Q: What is the target, and where does the binder sit?

A: It is a helix-turn-helix transcriptional regulator from an unclassified Caballeronia, possibly just one domain. A nanobody is modelled against a mostly helical site. All structures here, and all verdicts on whether binding rises, falls or holds, are computed rather than measured.

Q: The target sequence is: MVDRKGAAKLLGKSLMTIAWLESNDPDFPAPFTLGKNNFYFLTNDLRAYVLKKAAQAKALKQQKMQAGSKT

The starting nanobody, numbered sequentially rather than by an antibody scheme, is: QVQLVESGGGLVQAGGSLRLSCGASGTTDSINIMGWYRQASGKQRELVASIFRGGRTHYADSVKGRFTISRDNAKNTVYLQMNSLKPEDTAVYYCKAMRMRGDRLYHYWGQGTQVTVSS

Co-folded model of the target and the binder:
Amino acid sequence: MVDRKGAAKLLGKSLMTIAWLESNDPDFPAPFTLGKNNFYFLTNDLRAYVLKKAAQAKALKQQKMQAGSKT
Amino acid sequence: QVQLVESGGGLVQAGGSLRLSCGASGTTDSINIMGWYRQASGKQRELVASIFRGGRTHYADSVKGRFTISRDNAKNTVYLQMNSLKPEDTAVYYCKAMRMRGDRLYHYWGQGTQVTVSS
Repeated sequence: MVDRKGAAKLLGKSLMTIAWLESNDPDFPAPFTLGKNNFYFLTNDLRAYVLKKAAQAKALKQQKMQAGSKT
Repeated sequence: QVQLVESGGGLVQAGGSLRLSCGASGTTDSINIMGWYRQASGKQRELVASIFRGGRTHYADSVKGRFTISRDNAKNTVYLQMNSLKPEDTAVYYCKAMRMRGDRLYHYWGQGTQVTVSS
């Protein structure tokens, strides 16, 4: 598991981008706590998120290429 | 601690323009992320636009090309210029601020300002 700084490093994003994704992307993993005010992510959940986004991007690219070729 | 005050809402005809403002008080530091959300009657609150302290922006697809978010970091103030307004833009618009202090993420919301677009 990693904190927000660890999530930022793992995803190659800024700390504020992680905060924005937590708030605004429903696919982004919810942080959890083991008590106190420390919040964490499972590393596997972050990897699954990246895989989901890669699959969505591939599907969108294929959709755009098909729409363009139908004209 | 941090307080947000929206202004600039009102009634406007379709095709018109409004400019929303939101000032943050209770801190001297620049707010990391500021943004606008809206909630139409009977619907869930949705993101309209976000702006990072460094100037990076995000827009909902429904407002791209019509709305522009900007900020004045010295005043901790965020603006939303709304052009080519449509009746479907009618909602209560909320200012949001996000502030990171250490590892802690703080969220602040304004009271909301009504925007009504008549056809």

How do they meet?

A: Binder N32, I33, F52 and H58 gather around target M16 and W20, while CDR3 reaches target R4, L15, A19 and N37. Each step makes swaps in the parent, the best design so far, and is compared with it.

Q: What do M100I and R104Q do in CDR3?

A: Predicted affinity increases, and this becomes the parent. I100 keeps methionine's packing on target L15 and M16. Where arginine only rested against target N37, Q104 hydrogen-bonds to its backbone, and binder D103 gains a bond to target R4's backbone. Either swap could be responsible.

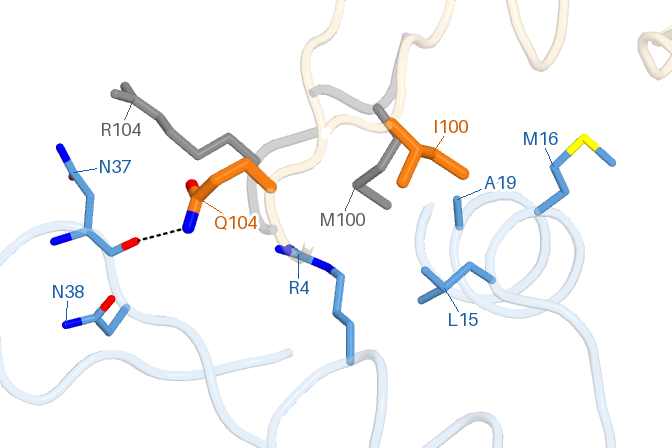
M100I and R104Q near target L15, M16 and N37, with old side chains gray, new ones orange and target residues blue. In every panel, a dashed line is a polar contact in that particular model; only those that persist from model to model count as bonds in the text.

Q: And D103L, in the same loop?

A: Predicted affinity holds level, so the parent stays. Aspartate sits near a like charge, target D3, but hydrogen-bonds to the backbone of target R4 and K5. Leucine trades both features for packing on D3 and K5, keeping its own backbone bond to R4. The effects may cancel.

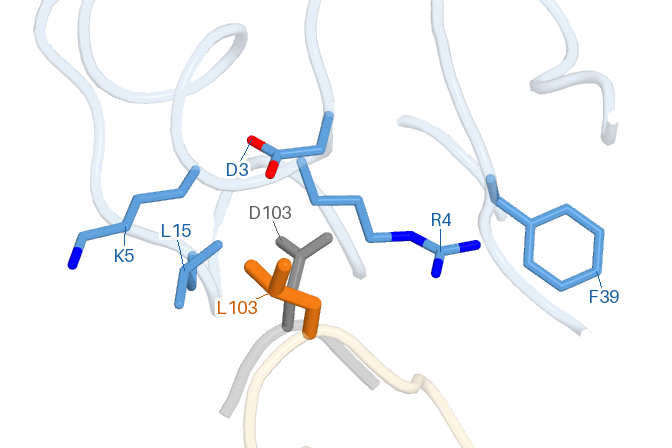
D103L beside target D3, R4 and K5.

Q: How does F52W fare in CDR2?

A: It decreases predicted affinity. Both rings lie against target M16, T17 and W20, so the contacts don't explain the loss. The larger indole may fit less comfortably.

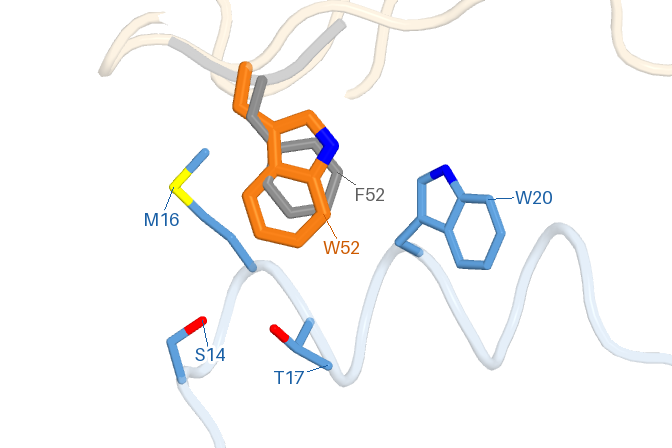
F52W with target M16, T17 and W20.

Q: What about F52L with L105A in CDR3?

A: Predicted affinity decreases sharply, and no reliable pose emerges. The parent's F52 covers target M16, T17 and W20, and its L105 meets R4 and A19. Shrinking both plausibly removes too much hydrophobic surface.

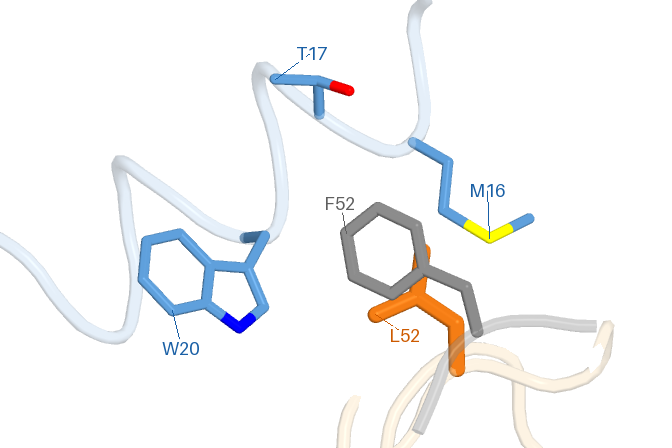
F52L near target M16, T17 and W20.

Q: What comes of D103Y and H107L, both in CDR3?

A: The pair decreases predicted affinity. Y103 hydrogen-bonds to target K5 and packs on K5 and L15, but lacks aspartate's bonds to the target backbone. H107 only grazes target S23, and leucine finds no lasting contact. Neither swap can be singled out.

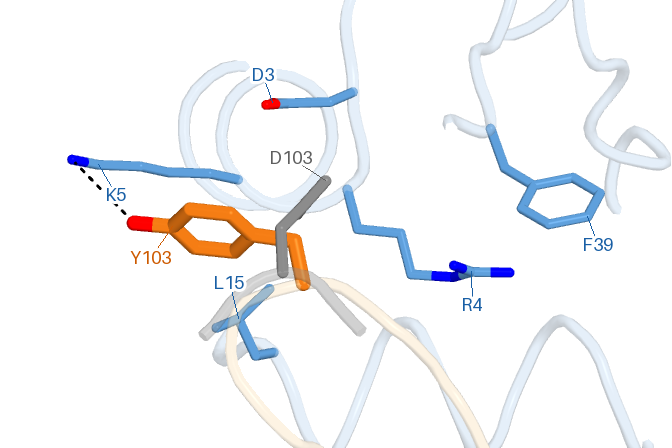
D103Y among target D3, R4, K5 and L15.

Q: And H58W in CDR2 with L105N?

A: Predicted affinity is essentially unchanged. W58 rests on target W20 as histidine does. The polar N105 merely brushes target R4, A19 and E22, whereas leucine packs on the first two. That loss is either tolerated or offset by the larger ring at 58.

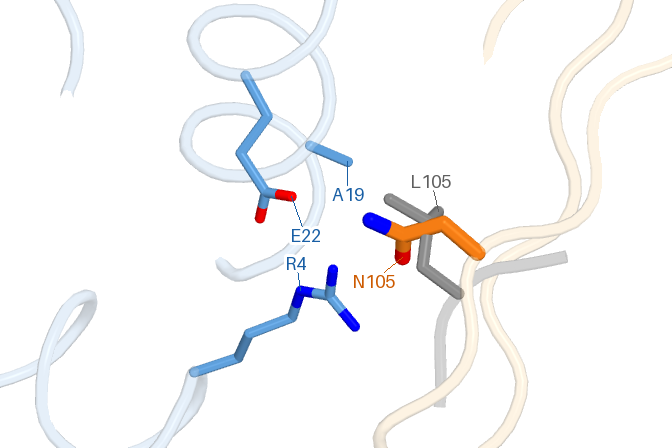
L105N near target R4, A19 and E22.

Q: What does I100T do?

A: Predicted affinity decreases. Isoleucine touches target L15 and M16, while threonine holds only L15. Although binder S50 and M98 gain packing on target W20, the smaller, more polar side chain seems a poor match for this greasy patch.

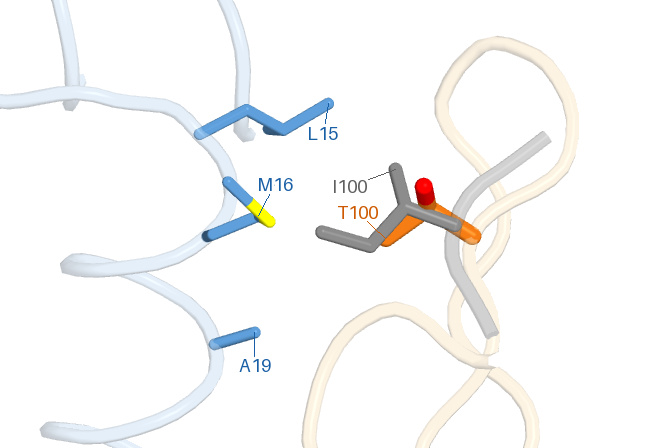
I100T beside target L15, M16 and A19.

Q: How about D103E with L105Y?

A: There is no clear shift in predicted affinity. Y105 adds hydrogen bonds to target R4 and E22 and packs on E22 too. However, E103 keeps the like charge near target D3 without aspartate's bonds to the target backbone, and binder I100 loses target L15. Gains and losses may balance.

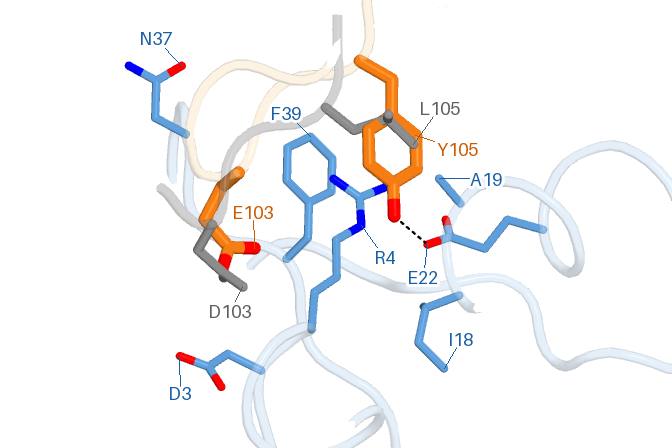
D103E and L105Y with target D3, R4, A19 and E22.

Q: What happens with I33V in CDR1?

A: This swap decreases predicted affinity. Isoleucine spans target M16 and W20, but valine, one carbon smaller, reaches only M16. That extra reach appears to matter.

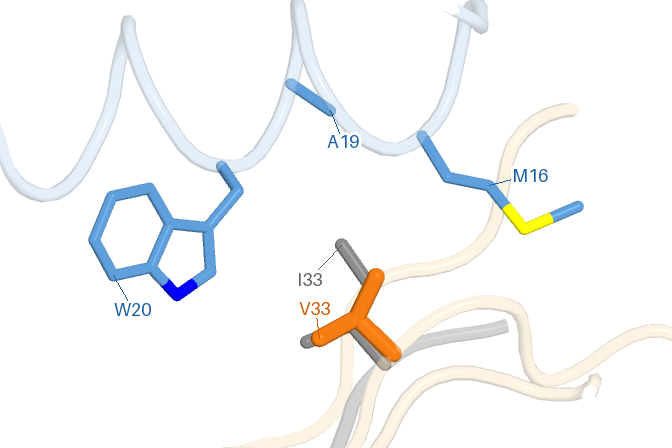
I33V near target M16, A19 and W20.

Q: And I33D together with F52K?

A: A large decrease in predicted affinity follows, with no dependable pose. Both original residues lie against target M16 and W20. Charged replacements would have to shed water to meet those nonpolar side chains, a likely penalty.

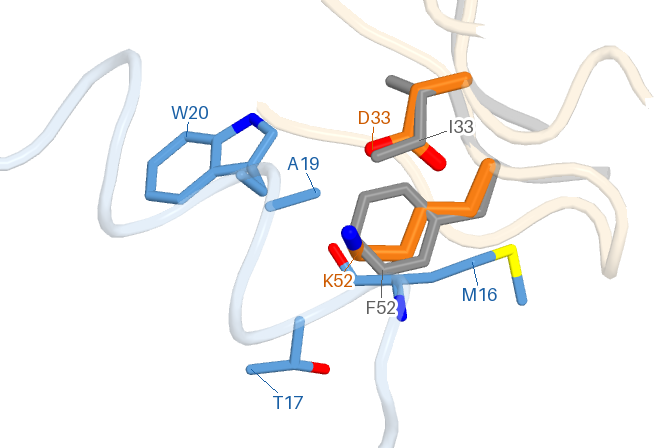
I33D and F52K, laid onto the parent's pose, by target M16, T17 and W20.

Q: What does R56P do in CDR2?

A: It leaves predicted affinity about the same. In this parent, arginine only skims target T17, and proline makes no consistent contact, so there is apparently little to lose.

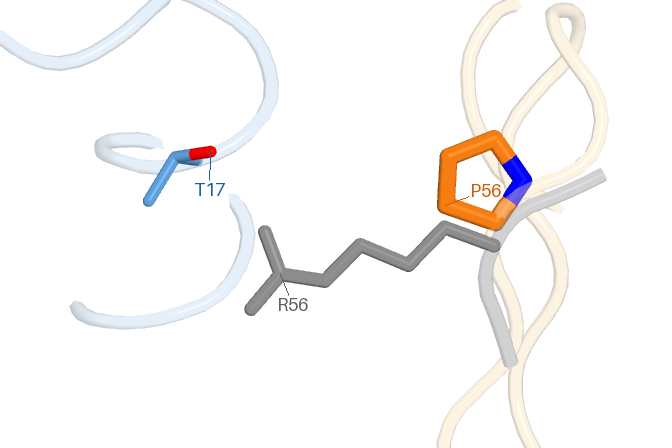
R56P near target T17.

Q: And F52H?

A: Predicted affinity decreases. Of phenylalanine's partners, target M16, T17 and W20, histidine retains only M16. Its smaller, more polar ring probably covers this surface poorly.

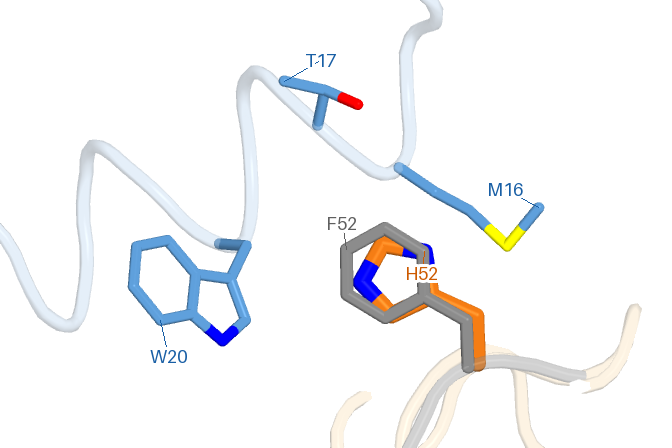
F52H with target M16, T17 and W20.

Q: How does D103S fare?

A: Predicted affinity increases, making this the new parent. Serine hydrogen-bonds to target D3, which aspartate would repel, packs on D3 and K5, and keeps the backbone bond to R4. Since leucine also removes the charge without a gain, serine's bond to D3 may be the difference.

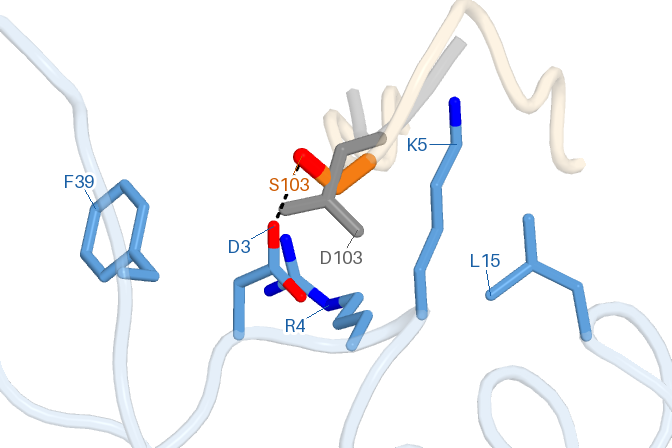
D103S beside target D3, R4 and K5.

Q: What about F52H with G102S in CDR3?

A: Predicted affinity decreases steeply, and the pose becomes uncertain. The parent's G102 lies lightly against target K5 and L15. F52H alone, in the previous parent, loses packing but costs less, so serine may add crowding or restrict a loop shape that glycine allows.

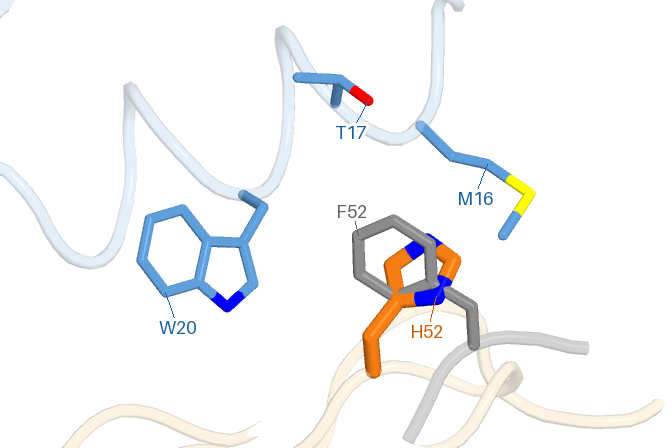
F52H near target M16, T17 and W20.

Q: And I33Y with S103Y?

A: Together they greatly decrease predicted affinity, leaving no trustworthy pose. Tyrosine may be too bulky for I33's place against target M16 and W20, and the other swap removes the serine that bonds to target D3. Their shares cannot be separated.

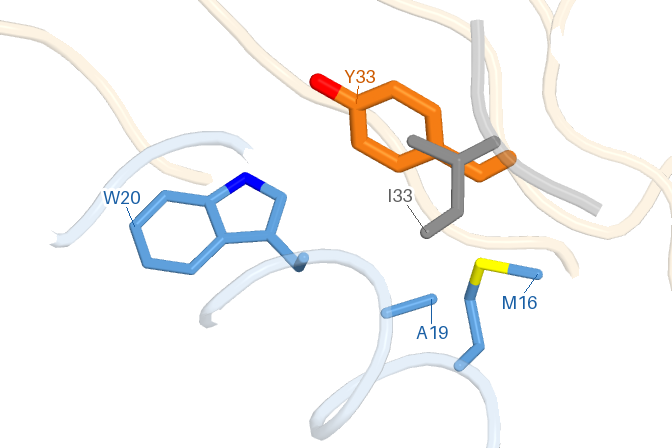
I33Y by target M16, A19 and W20.

Q: What do S103L and L105F do?

A: They increase predicted affinity and are carried forward. L103 gives up the hydrogen bond to target D3 but adds packing on L15. F105 extends leucine's contacts with target R4 and A19 to L15, I18 and E22, and binder K96 gains a bond to target S23. Leucine at 103 brings no gain earlier, which points toward the broad phenyl ring, though F105 is never tested alone.

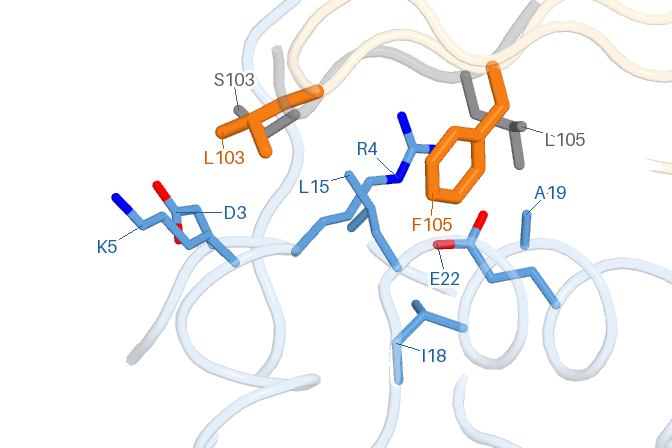
S103L and L105F among target D3, R4, K5, L15, I18, A19 and E22.

Q: How about L103Y with Q104Y?

A: Predicted affinity decreases. Y104 keeps glutamine's bond to the backbone of target N37, adds another to that residue and touches F39. Y103, though, exchanges leucine's packing on target D3, K5 and L15 for N38, which may outweigh those additions.

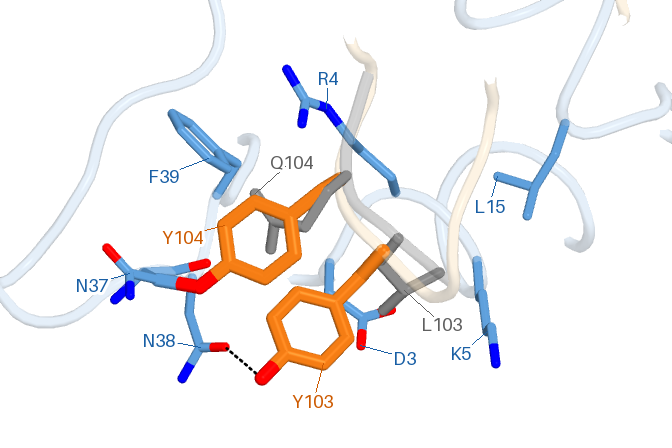
L103Y and Q104Y near target K5, L15, N37, N38 and F39.

Q: And F52L with L103F?

A: The result is a large decrease in predicted affinity. L52 keeps target M16 and W20 but loses T17, as does binder R56. F103 touches only target K5, losing D3, L15 and the backbone bond to R4. Both ends of the interface loosen, so either swap may contribute.

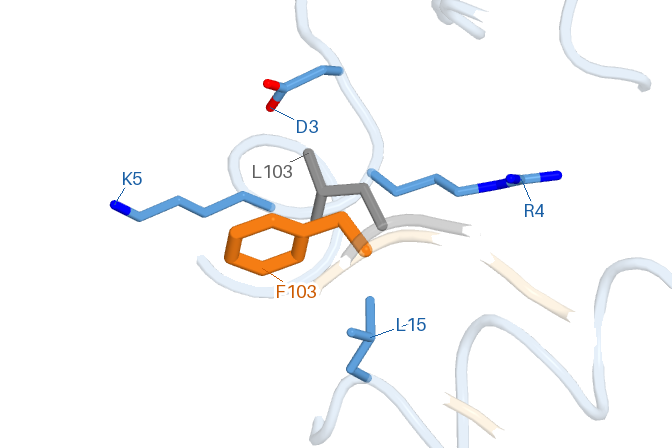
L103F beside target D3, R4, K5 and L15.

Q: Which design is best overall?

A: The one carrying M100I, D103L, R104Q and L105F relative to the start. Its predicted affinity is far higher, and its modelled interface is confident.

Its sequence is: QVQLVESGGGLVQAGGSLRLSCGASGTTDSINIMGWYRQASGKQRELVASIFRGGRTHYADSVKGRFTISRDNAKNTVYLQMNSLKPEDTAVYYCKAMRIRGLQFYHYWGQGTQVTVSS

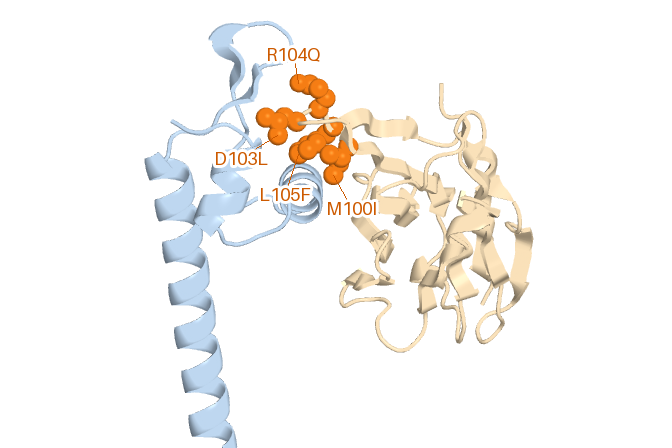
The final complex, with the target pale blue, the binder pale orange and side chains that differ from the start as orange spheres.

Q: What does this target want from a binder?

A: The predictions favor hydrophobic side chains of well-matched size around target L15, M16 and W20: isoleucine at binder 33 and 100, and phenylalanine at 52, where every design with a replacement fares worse. At 105, they favor phenylalanine spread over target R4, L15, I18, A19 and E22, paired with leucine at 103. Serine, bonding to target D3, also suits 103, and both keep the backbone bond to R4. Glutamine at 104 supplies a bond to target N37's backbone, while 56 and 58 look more tolerant.

The predictions argue against trimming 33 or 100 and against an acid beside target D3. With less certainty, because these swaps come in pairs, they also disfavor charges at 33 and 52, aromatic rings at 33 or 103, and replacing G102.